Q: What surface of the target does this binder cover?

A: The binder, an antibody Fv, covers a glycine-rich loop and the nearby strands and helices of emfourin, a protealysin inhibitor from an unclassified Frankia. Every structure and binding verdict here comes from computation, not experiment.

Q: The target sequence is: MRVELERSGGFAGLTLRAVLDTDQLPPDQARKTEAALNTIRWDDQPPSPKGADYYQYQLTVTDPTGRQRSTTLYEPQIPTTLRPLLHQLVARGQLSS

The starting Fv is: VH: DVQLQESGPGLVKPSQSLSLTCSVTGYSISLGYLENWIRQFPGNKLEWMGYILNERIIKYNPSLKNRVSITRDTSKNQFFLKLNSVTAEDTARYYCTRYEGYNVYWGQGTLVTVSA VL: DIVMTQSQKFMSTSVGDRVSITCKASQNVGNRLAWYQQKPGQSPKLLIYSASNRATGVPDRFTGSGSGTDFTLTINNMKSEDLADYFCQQLYSLPETFGAGTKLELK

Folding the sequences together gives this model.
Amino acid sequence: MRVELERSGGFAGLTLRAVLDTDQLPPDQARKTEAALNTIRWDDQPPSPKGADYYQYQLTVTDPTGRQRSTTLYEPQIPTTLRPLLHQLVARGQLSS
Amino acid sequence: DVQLQESGPGLVKPSQSLSLTCSVTGYSISLGYLENWIRQFPGNKLEWMGYILNERIIKYNPSLKNRVSITRDTSKNQFFLKLNSVTAEDTARYYCTRYEGYNVYWGQGTLVTVSA
Amino acid sequence: DIVMTQSQKFMSTSVGDRVSITCKASQNVGNRLAWYQQKPGQSPKLLIYSASNRATGVPDRFTGSGSGTDFTLTINNMKSEDLADYFCQQLYSLPETFGAGTKLELK
């Protein structure tokens, strides 16, 4: 599966974009990535956090059939189990203005 | 509770290198936020020196003419400033800062004097 | 480099006054401008980001306005704790640059 991140917003106004193809990961990493993605409630977009501005993380997953799912999470809404995947995506990312 | 603390020598001789450490508590620098160095000269003028997001994404102020490098050690939760070939014009209070979403955190700053 | 100009280096004011501090960019920076407060012996504190948004914990008496090249920080009902240096910063292009600051003083 193809996993895409767009992290936007923030004080400096920079957008980070990253792509990860789980087929190119070691099997253990691919399983952990899929498990982390299963913690996302893809059918339920959480509301923006009250009273504060945060980085916005948009995740898009494309399965081998080309079907896409996407969700938007703000920093406080990121599940702990998803954090390693986001760190990996950020490490692969490119910044733009 | 996020805290940044600068440390390093307060006195550096001309032509030598200035080296500073920013020690961070309350978050991990490996999360890929912008970790900056900003200095404040006598007379209060502020100058952005550069930022690091990770080892692939580092930007410097061109005014520093490649004298500057910013690095990090994620295992120690620290990031570093090195400024080469210093002169008295580099005398300033040096701050480490972090842009975390729309939050901006500043250390206390450390005074570095460049004098013979 | 984008030059940020704060034309007033010092401003004399009184408690209760409405104070306006200006900042002019040498080119269009959109809304990518921040305001800081700095008290003696302290690091800068973010007041306003994106030209008009108050940072968390900043009192309502601080408002930011403007876009493009001309920006204003307004302090309504000035209080004694508001005596400080105030700086603008553009985040439109690298290198990030700051105004030279405006110092508020009591009359």
């Amino acid at each position: 599966m193809r996993v895409e991140l767009e992290r936007s917003g923030g004080f400096a106004g920079l957008t980070l974009r990253a792509v990860l193809d789980t087929d190119q990961l070691p099997p253990d990493q691919a399983r952990k990535t899929e498990a982390a993605l299963n913690t996302i409630r893809w059918d339920d977009q959480p509301p923006s956090p009250k009273g504060a501005d945060y980085y916005q993380y948009q995740l898009t997953v494309t399965d081998p059939t080309g079907r896409q799912r996407s969700t938007t999470l703000y920093e406080p809404q990121i599940p702990t189990t998803l954090r390693p995947l986001l760190h990996q995506l950020v490490a692969r990312g490119q910044l733009s203005s | 509770d996020v805290q940044l603390q600068e440390s390093g020598p307060g006195l550096v001789k001309p032509s030598q290198s200035l080296s500073l450490t920013c020690s961070v508590t309350g978050y991990s620098i490996s999360l890929g936020y912008l970790e900056n160095w900003i200095r404040q000269f006598p007379g209060n003028k502020l100058e952005w020196m550069g930022y690091i997001l990770n080892e692939r994404i580092i930007k410097y102020n061109p005014s520093l003419k490649n004298r500057v490098s910013i690095t990090r050690d994620t295992s120690k939760n620290q990031f570093f400033l090195k400024l080469n070939s210093v002169t008295a014009e580099d005398t300033a209070r040096y701050y480490c800062t972090r842009y975390e979403g729309y939050n901006v955190y500043w250390g206390q700053g450390t005074l570095v004097t460049v004098s013979a | 480099d984008i030059v940020m100009t704060q034309s007033q280096k010092f401003m004399s004011t009184s408690v209760g006054d409405r104070v306006s501090i200006t900042c002019k960019a040498s080119q269009n920076v959109g809304n990518r401008l921040a305001w800081y407060q700095q008290k003696p012996g302290q690091s800068p504190k973010l007041l306003i980001y994106s030209a008009s948004n108050r940072a968390t914990g900043v009192p309502d008496r601080f408002t930011g306005s403007g876009s493009g090249t001309d920006f204003t920080l307004t302090i309504n009902n000035m209080k004694s704790e508001d005596l400080a240096d105030y700086f603008c910063q553009q985040l439109y292009s690298l290198p990030e640059t700051f105004g030279a600051g405006t110092k508020l003083e009591l009359k």

How do they meet?

A: Numbering runs sequentially along each chain, with H: for heavy, L: for light and no prefix for the target. Both antibody chains surround F11 in the glycine-rich loop. CDR-H2 lies against L14, L16 and L95, while CDR-H1 reaches R7, Y55, E75 and H87.

Q: The first step is H:S30P, replacing a CDR-H1 serine with no stable target contact. Does predicted affinity rise or fall?

A: It rises, making this the running best. The proline only grazes R83 and H87, but H:Y27 now hydrogen-bonds to R83, and H:I29 packs against E75 and R83. Proline restricts the backbone, so it probably helps by positioning its neighbours.

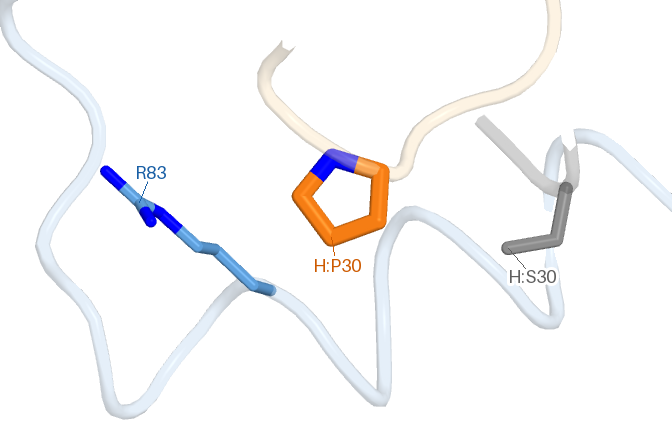
H:S30P near R83, with the old side chain overlaid in gray, the new one in orange and the target in blue. Throughout, dashed lines are the polar contacts of just the one model drawn; the text follows the consensus of the predictions, so the two can differ.

Q: Next is H:Y102F in CDR-H3. The tyrosine rests against G9, G10 and D53 and hydrogen-bonds to the G10 backbone. Is the variant predicted to bind more strongly?

A: No, about equally, so tyrosine stays. Phenylalanine keeps that packing, adds F11, and trades the G10 bond for a backbone bond with D53. The ring seems to matter more than the hydroxyl.

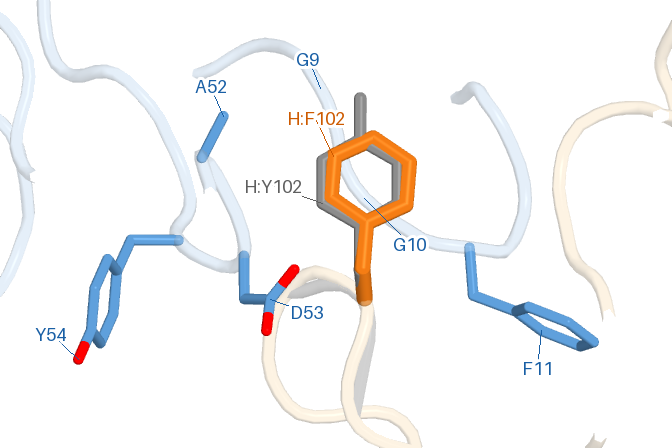
H:Y102F with G9, G10, F11 and D53.

Q: H:P30S removes the proline beside R83 and H87, while L:N53S changes a CDR-L2 residue with no lasting contact. Is modelled binding preserved?

A: No, it's reduced, and both are dropped. H:S30 makes a backbone hydrogen bond to H87 and L:S53 brushes D53, but the contacts H:Y27 and H:I29 had gained disappear. That fits proline organizing the loop, though two residues change here.

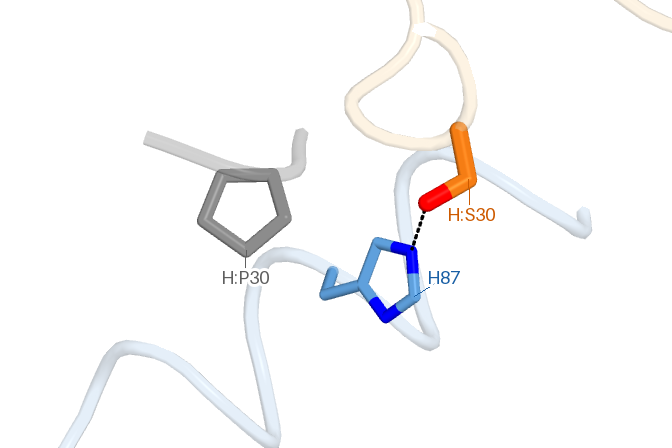
H:P30S near H87, with the old binder overlaid on the new pose.

Q: H:P30K replaces the same proline, alongside H:L34F, where the CDR-H1 leucine lightly touches A12, L14 and L95. How would you classify the pair's predicted effect?

A: Strongly affinity-reducing, so neither is kept. H:F34 packs against all three residues, but the lysine finds no stable partner, and H:Y27 and H:I29 again lose their hold on R83. Losing proline may contribute, although the phenylalanine could also be responsible.

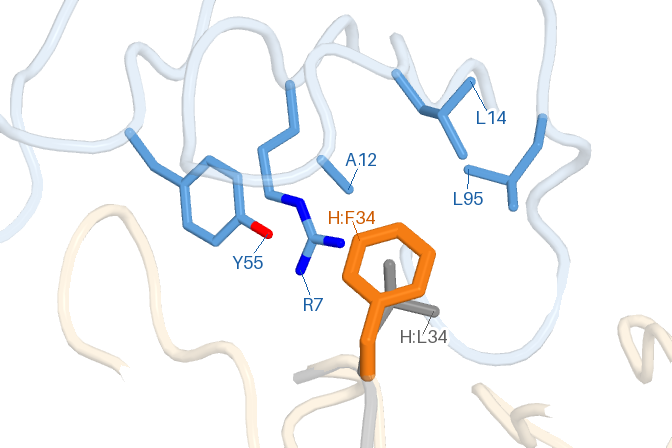
H:L34F with A12, L14 and L95.

Q: Consider H:G101A with H:Y102S in CDR-H3. The glycine bonds backbone to backbone with F11, and the tyrosine covers G9, G10 and D53. Is affinity expected to increase or decrease?

A: To decrease, and the running best stands. Alanine keeps the F11 bond and adds packing on Y54 and Y55, but serine only skims A52 and D53. Glycines expose a flat stretch of backbone that suits a ring, so losing that cover is a plausible cause.

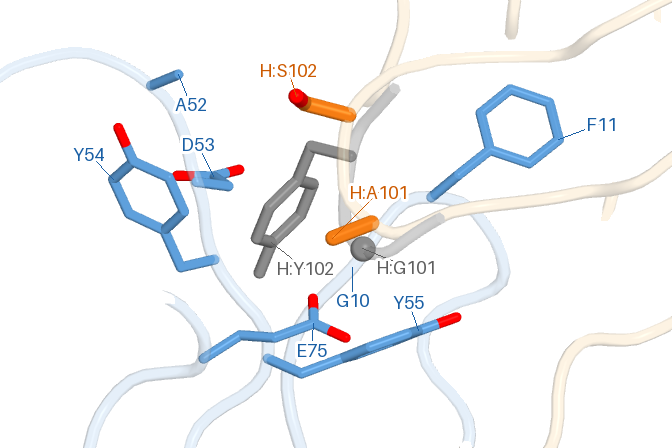
H:G101A and H:Y102S with G10, F11, D53, Y54 and Y55.

Q: H:N54M changes a CDR-H2 residue just touching V90 and A91, and H:Y99V a CDR-H3 residue lying against F11 and A12. Is this a stronger binder in the model?

A: No, weaker, and it is set aside. Methionine packs on V90, while valine retains F11 but not A12. CDR-H1 also loses hydrogen bonds to R7 and R83. Valine may be too short here, but the two effects can't be separated.

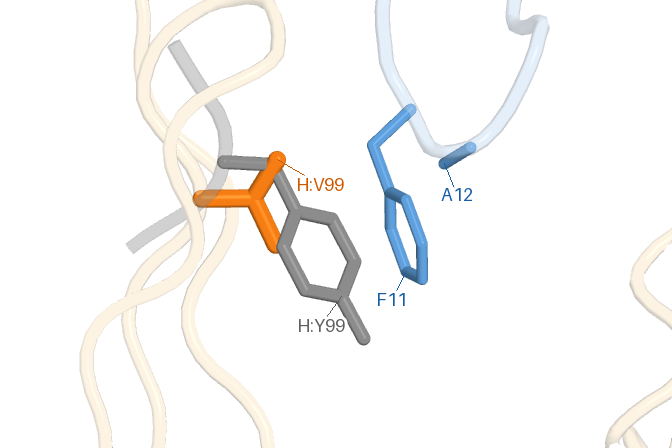
H:Y99V with F11 and A12.

Q: In CDR-H2, H:L53 contacts L95, and in CDR-H3, H:V104 contacts F11. Does predicted binding hold up with H:L53F and H:V104P?

A: It holds and improves, and both join the running best. Phenylalanine spans L16 and L95, proline keeps the F11 contact, and H:L34 settles against L14. The larger ring may fill this hydrophobic patch better and proline may steady CDR-H3, but neither can claim the gain alone.

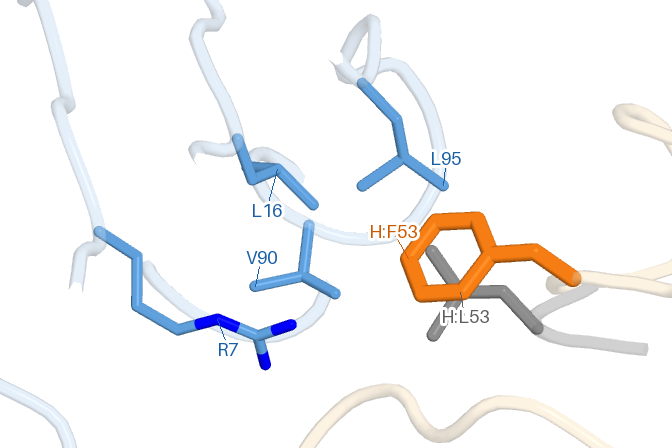
H:L53F with L16, V90 and L95.

Q: Now H:F53L replaces the ring on L16 and L95, and H:Y102T the ring on G9, G10, D53 and Y54. Is the computed effect enhancing, reducing or neutral?

A: Reducing, by a large margin, so both rings stay. Leucine retains only L16 and threonine only D53. H:R56 also loses its hydrogen bonds to the A91 and G93 backbones, and L:Y49 its bond to D53. Shrinking both side chains probably loosens two parts of the interface at once.

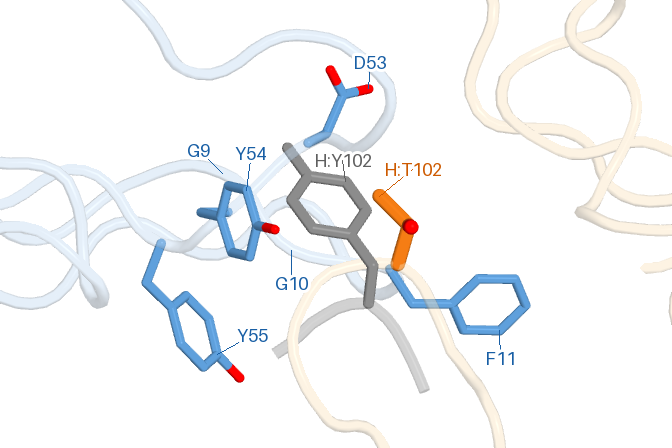
H:Y102T with G9, G10, D53 and Y54.

Q: H:I29D alters a CDR-H1 residue whose backbone hydrogen-bonds to R83. It comes with L:Y92H in CDR-L3, where tyrosine grazes S97. Does the variant gain or lose predicted affinity?

A: Neither; affinity is conserved, and the running best is unchanged. Aspartate keeps the backbone bond and adds a salt bridge to R83, while histidine still only grazes S97. Lost contacts between H:P30 and Y55 and between H:N54 and V90 may offset the bridge.

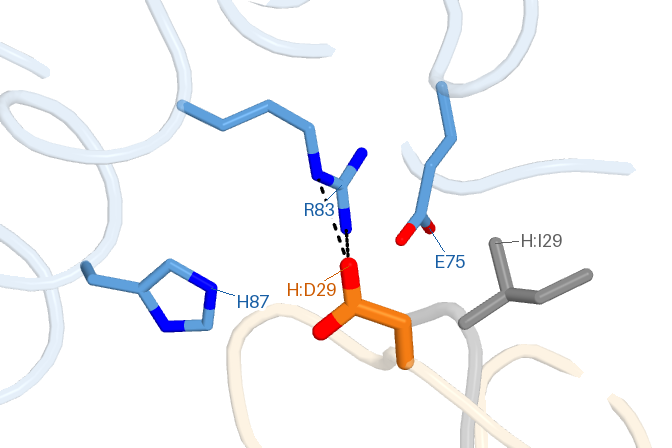
H:I29D with E75, R83 and H87.

Q: Suppose H:I29D, at that R83 contact, is paired with L:N53S, where asparagine now brushes D53. Is stronger binding predicted?

A: No, equivalent, and neither is adopted. The salt bridge forms again, and serine touches D53 just as lightly. H:L31 gains Y57, but H:P30 leaves Y55 and H:G32 loses its bond to R7, which looks like an even trade.

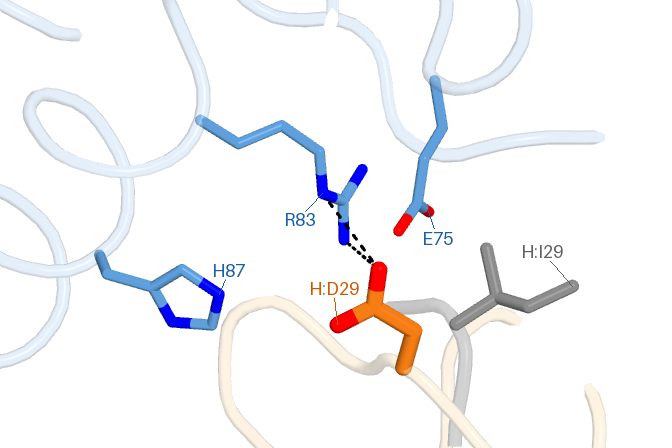
H:I29D, from the variant with L:N53S, beside E75, R83 and H87.

Q: What about H:I29D alone, replacing only the isoleucine bonded to R83? Is computed binding maintained?

A: Yes, essentially maintained, so isoleucine remains. The gained and lost contacts match the previous step, suggesting L:N53S does little. A surface salt bridge often returns little more than it costs to strip water from the charges.

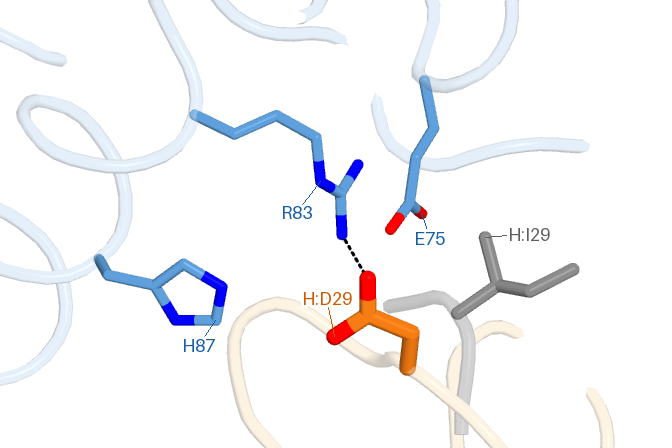
The single substitution H:I29D with E75, R83 and H87.

Q: H:F53I replaces the ring on L16 and L95. L:Y49F changes a framework tyrosine that contacts F11 and D53 and hydrogen-bonds to the latter. How does the prediction classify them?

A: Sharply affinity-reducing, and both are discarded. Isoleucine makes only glancing contact with L14, L16 and L95, and H:R56 loses its A91 bond. L:F49 keeps its packing but has no hydroxyl for D53. Either loss could be the main cause.

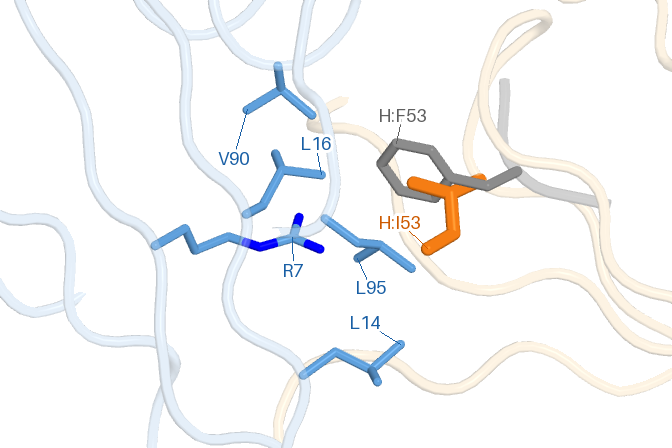
H:F53I with L14, L16 and L95.

Q: Take H:I29D, again at the backbone bond to R83, with H:E35K, where the CDR-H1 glutamate has no stable target contact. Does modelled affinity go up or down?

A: Up, and both enter the running best. H:D29 now packs against R83 and H87, salt-bridges to the first and hydrogen-bonds to the second. H:Y33 also engages Y55 and E75. Since H:I29D alone is neutral, H:E35K makes the difference in this background. The lysine has no stable target contact either, so it presumably acts indirectly, through loop shape or charge.

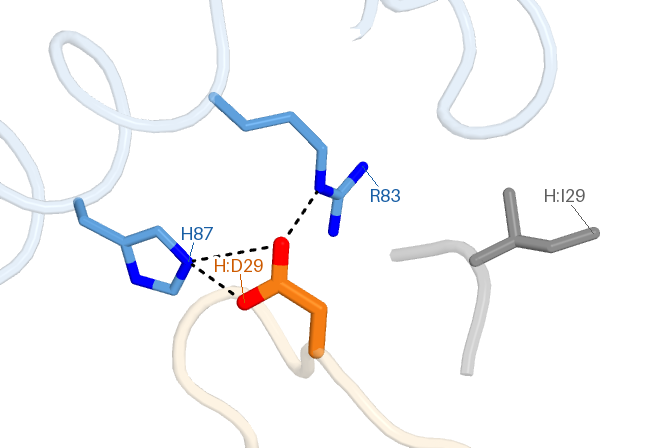
H:I29D with R83 and H87, with the old binder overlaid on the new pose.

Q: H:E100D shortens a CDR-H3 residue that skims D53 and Y55, and L:L91F enlarges a CDR-L3 residue packed against F11 and A12. Is this expected to be a stronger binder?

A: No, far weaker, and it is not kept. The model cannot place the binder reliably, so there are no new contacts to interpret. A bulkier ring might crowd F11, but that is conjecture, and H:E100D could matter too.

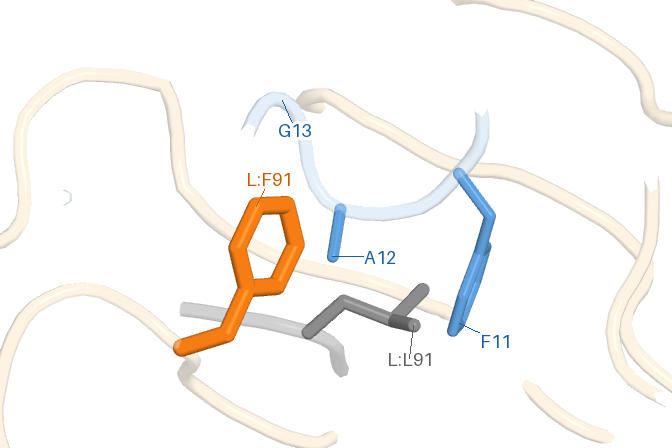
L:L91F with F11, A12 and G13.

Q: H:G101S changes the glycine bonded to the F11 backbone. L:R32Y replaces a CDR-L1 arginine that hydrogen-bonds to the A12 backbone and rests on G13. Is binding preserved in the prediction?

A: No, it's greatly reduced, and the running best stands. Serine keeps the F11 bond and adds packing and a hydrogen bond at Y55, while tyrosine keeps G13 but loses A12. The pose shifts, separating L:Q89 from F11 and breaking CDR-H3 bonds to D53 and Y55. Extra bulk or the missing arginine may unsettle the grip on the loop.

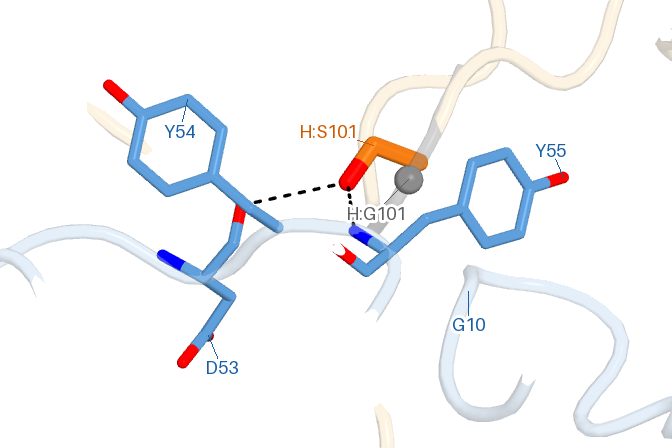
H:G101S with G10, D53, Y54 and Y55.

Q: In CDR-H1, H:Y27 just reaches E75, and the H:G32 backbone hydrogen-bonds to R7. Are H:Y27L and H:G32P together predicted to be enhancing, reducing or neutral?

A: Reducing, so neither carries forward. Leucine makes no stable contact, and proline packs on V90 without the R7 bond. Backbone bonds from H:L31 to R7 and H:D29 to R83 also go. Proline may distort a stretch that binds through its backbone, though H:Y27L could share the cost.

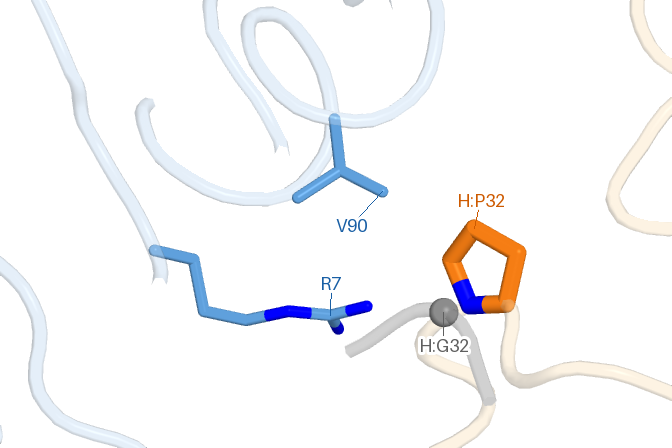
H:G32P with R7 and V90.

Q: H:Y33V replaces a CDR-H1 tyrosine that lies against Y55 and E75 and hydrogen-bonds to E75. H:N103H changes a CDR-H3 residue brushing D53. Is predicted affinity gained or lost?

A: Neither; it is about the same, and the running best stays. Valine makes no stable contact, histidine only brushes F11, and H:Y102 loses its backbone bond with D53. The contacts don't explain why these losses are tolerated.

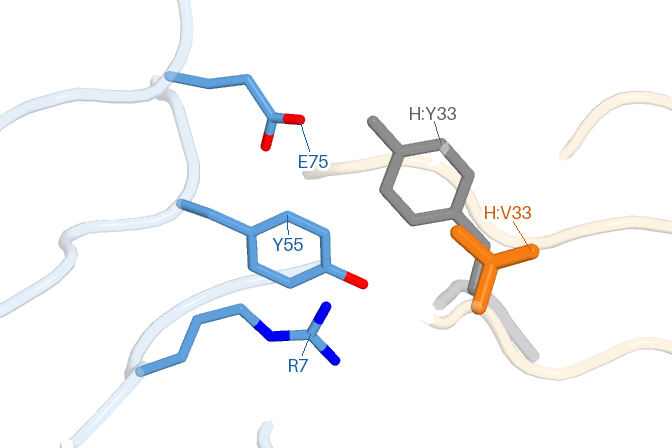
H:Y33V with R7, Y55 and E75.

Q: Which design comes out best overall?

A: The one carrying H:I29D, H:S30P, H:E35K, H:L53F and H:V104P. It is predicted to bind far better than the start, with a confidently modelled interface.

Its sequence is: VH: DVQLQESGPGLVKPSQSLSLTCSVTGYSDPLGYLKNWIRQFPGNKLEWMGYIFNERIIKYNPSLKNRVSITRDTSKNQFFLKLNSVTAEDTARYYCTRYEGYNPYWGQGTLVTVSA VL: DIVMTQSQKFMSTSVGDRVSITCKASQNVGNRLAWYQQKPGQSPKLLIYSASNRATGVPDRFTGSGSGTDFTLTINNMKSEDLADYFCQQLYSLPETFGAGTKLELK

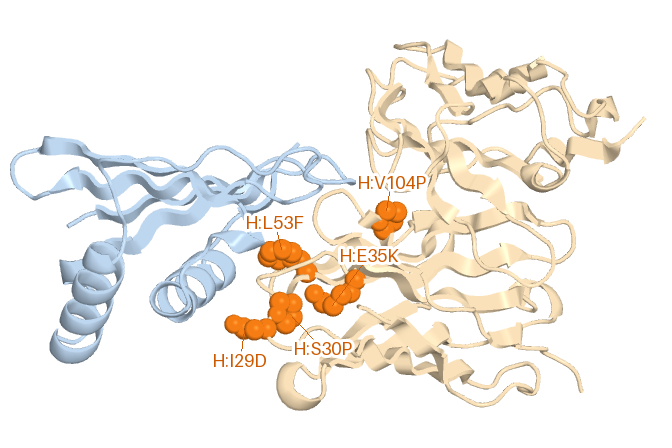
The final complex, with the target pale blue, the binder pale orange and side chains that differ from the start as orange spheres.

Q: So what does this target want from a binder?

A: The predictions favor enclosing F11 with H:Y99, H:P104, L:A34, L:L46, L:Y49, L:Q89 and L:L91, while H:G101 and L:R32 hydrogen-bond to the loop's backbone. They favor an aromatic ring at H:102, tyrosine or phenylalanine, over G9 and G10, and phenylalanine at H:53 against L16, V90 and L95, with H:R56 bonding to the nearby backbone.

In CDR-H1 they favor proline at H:30 and a backbone at H:31 and H:32 that can reach R7. Aspartate at H:29 complements R83 and H87, but predicted binding improves only when H:K35 accompanies it.

The changes to avoid are smaller side chains at H:53, H:99 or H:102, extra bulk at H:34, H:101 or L:91, loss of H:P30, proline at H:32, and removal of the hydrogen bonds from L:R32 or L:Y49. Each appears only in paired substitutions, so these are cautions drawn from the predictions rather than isolated causes.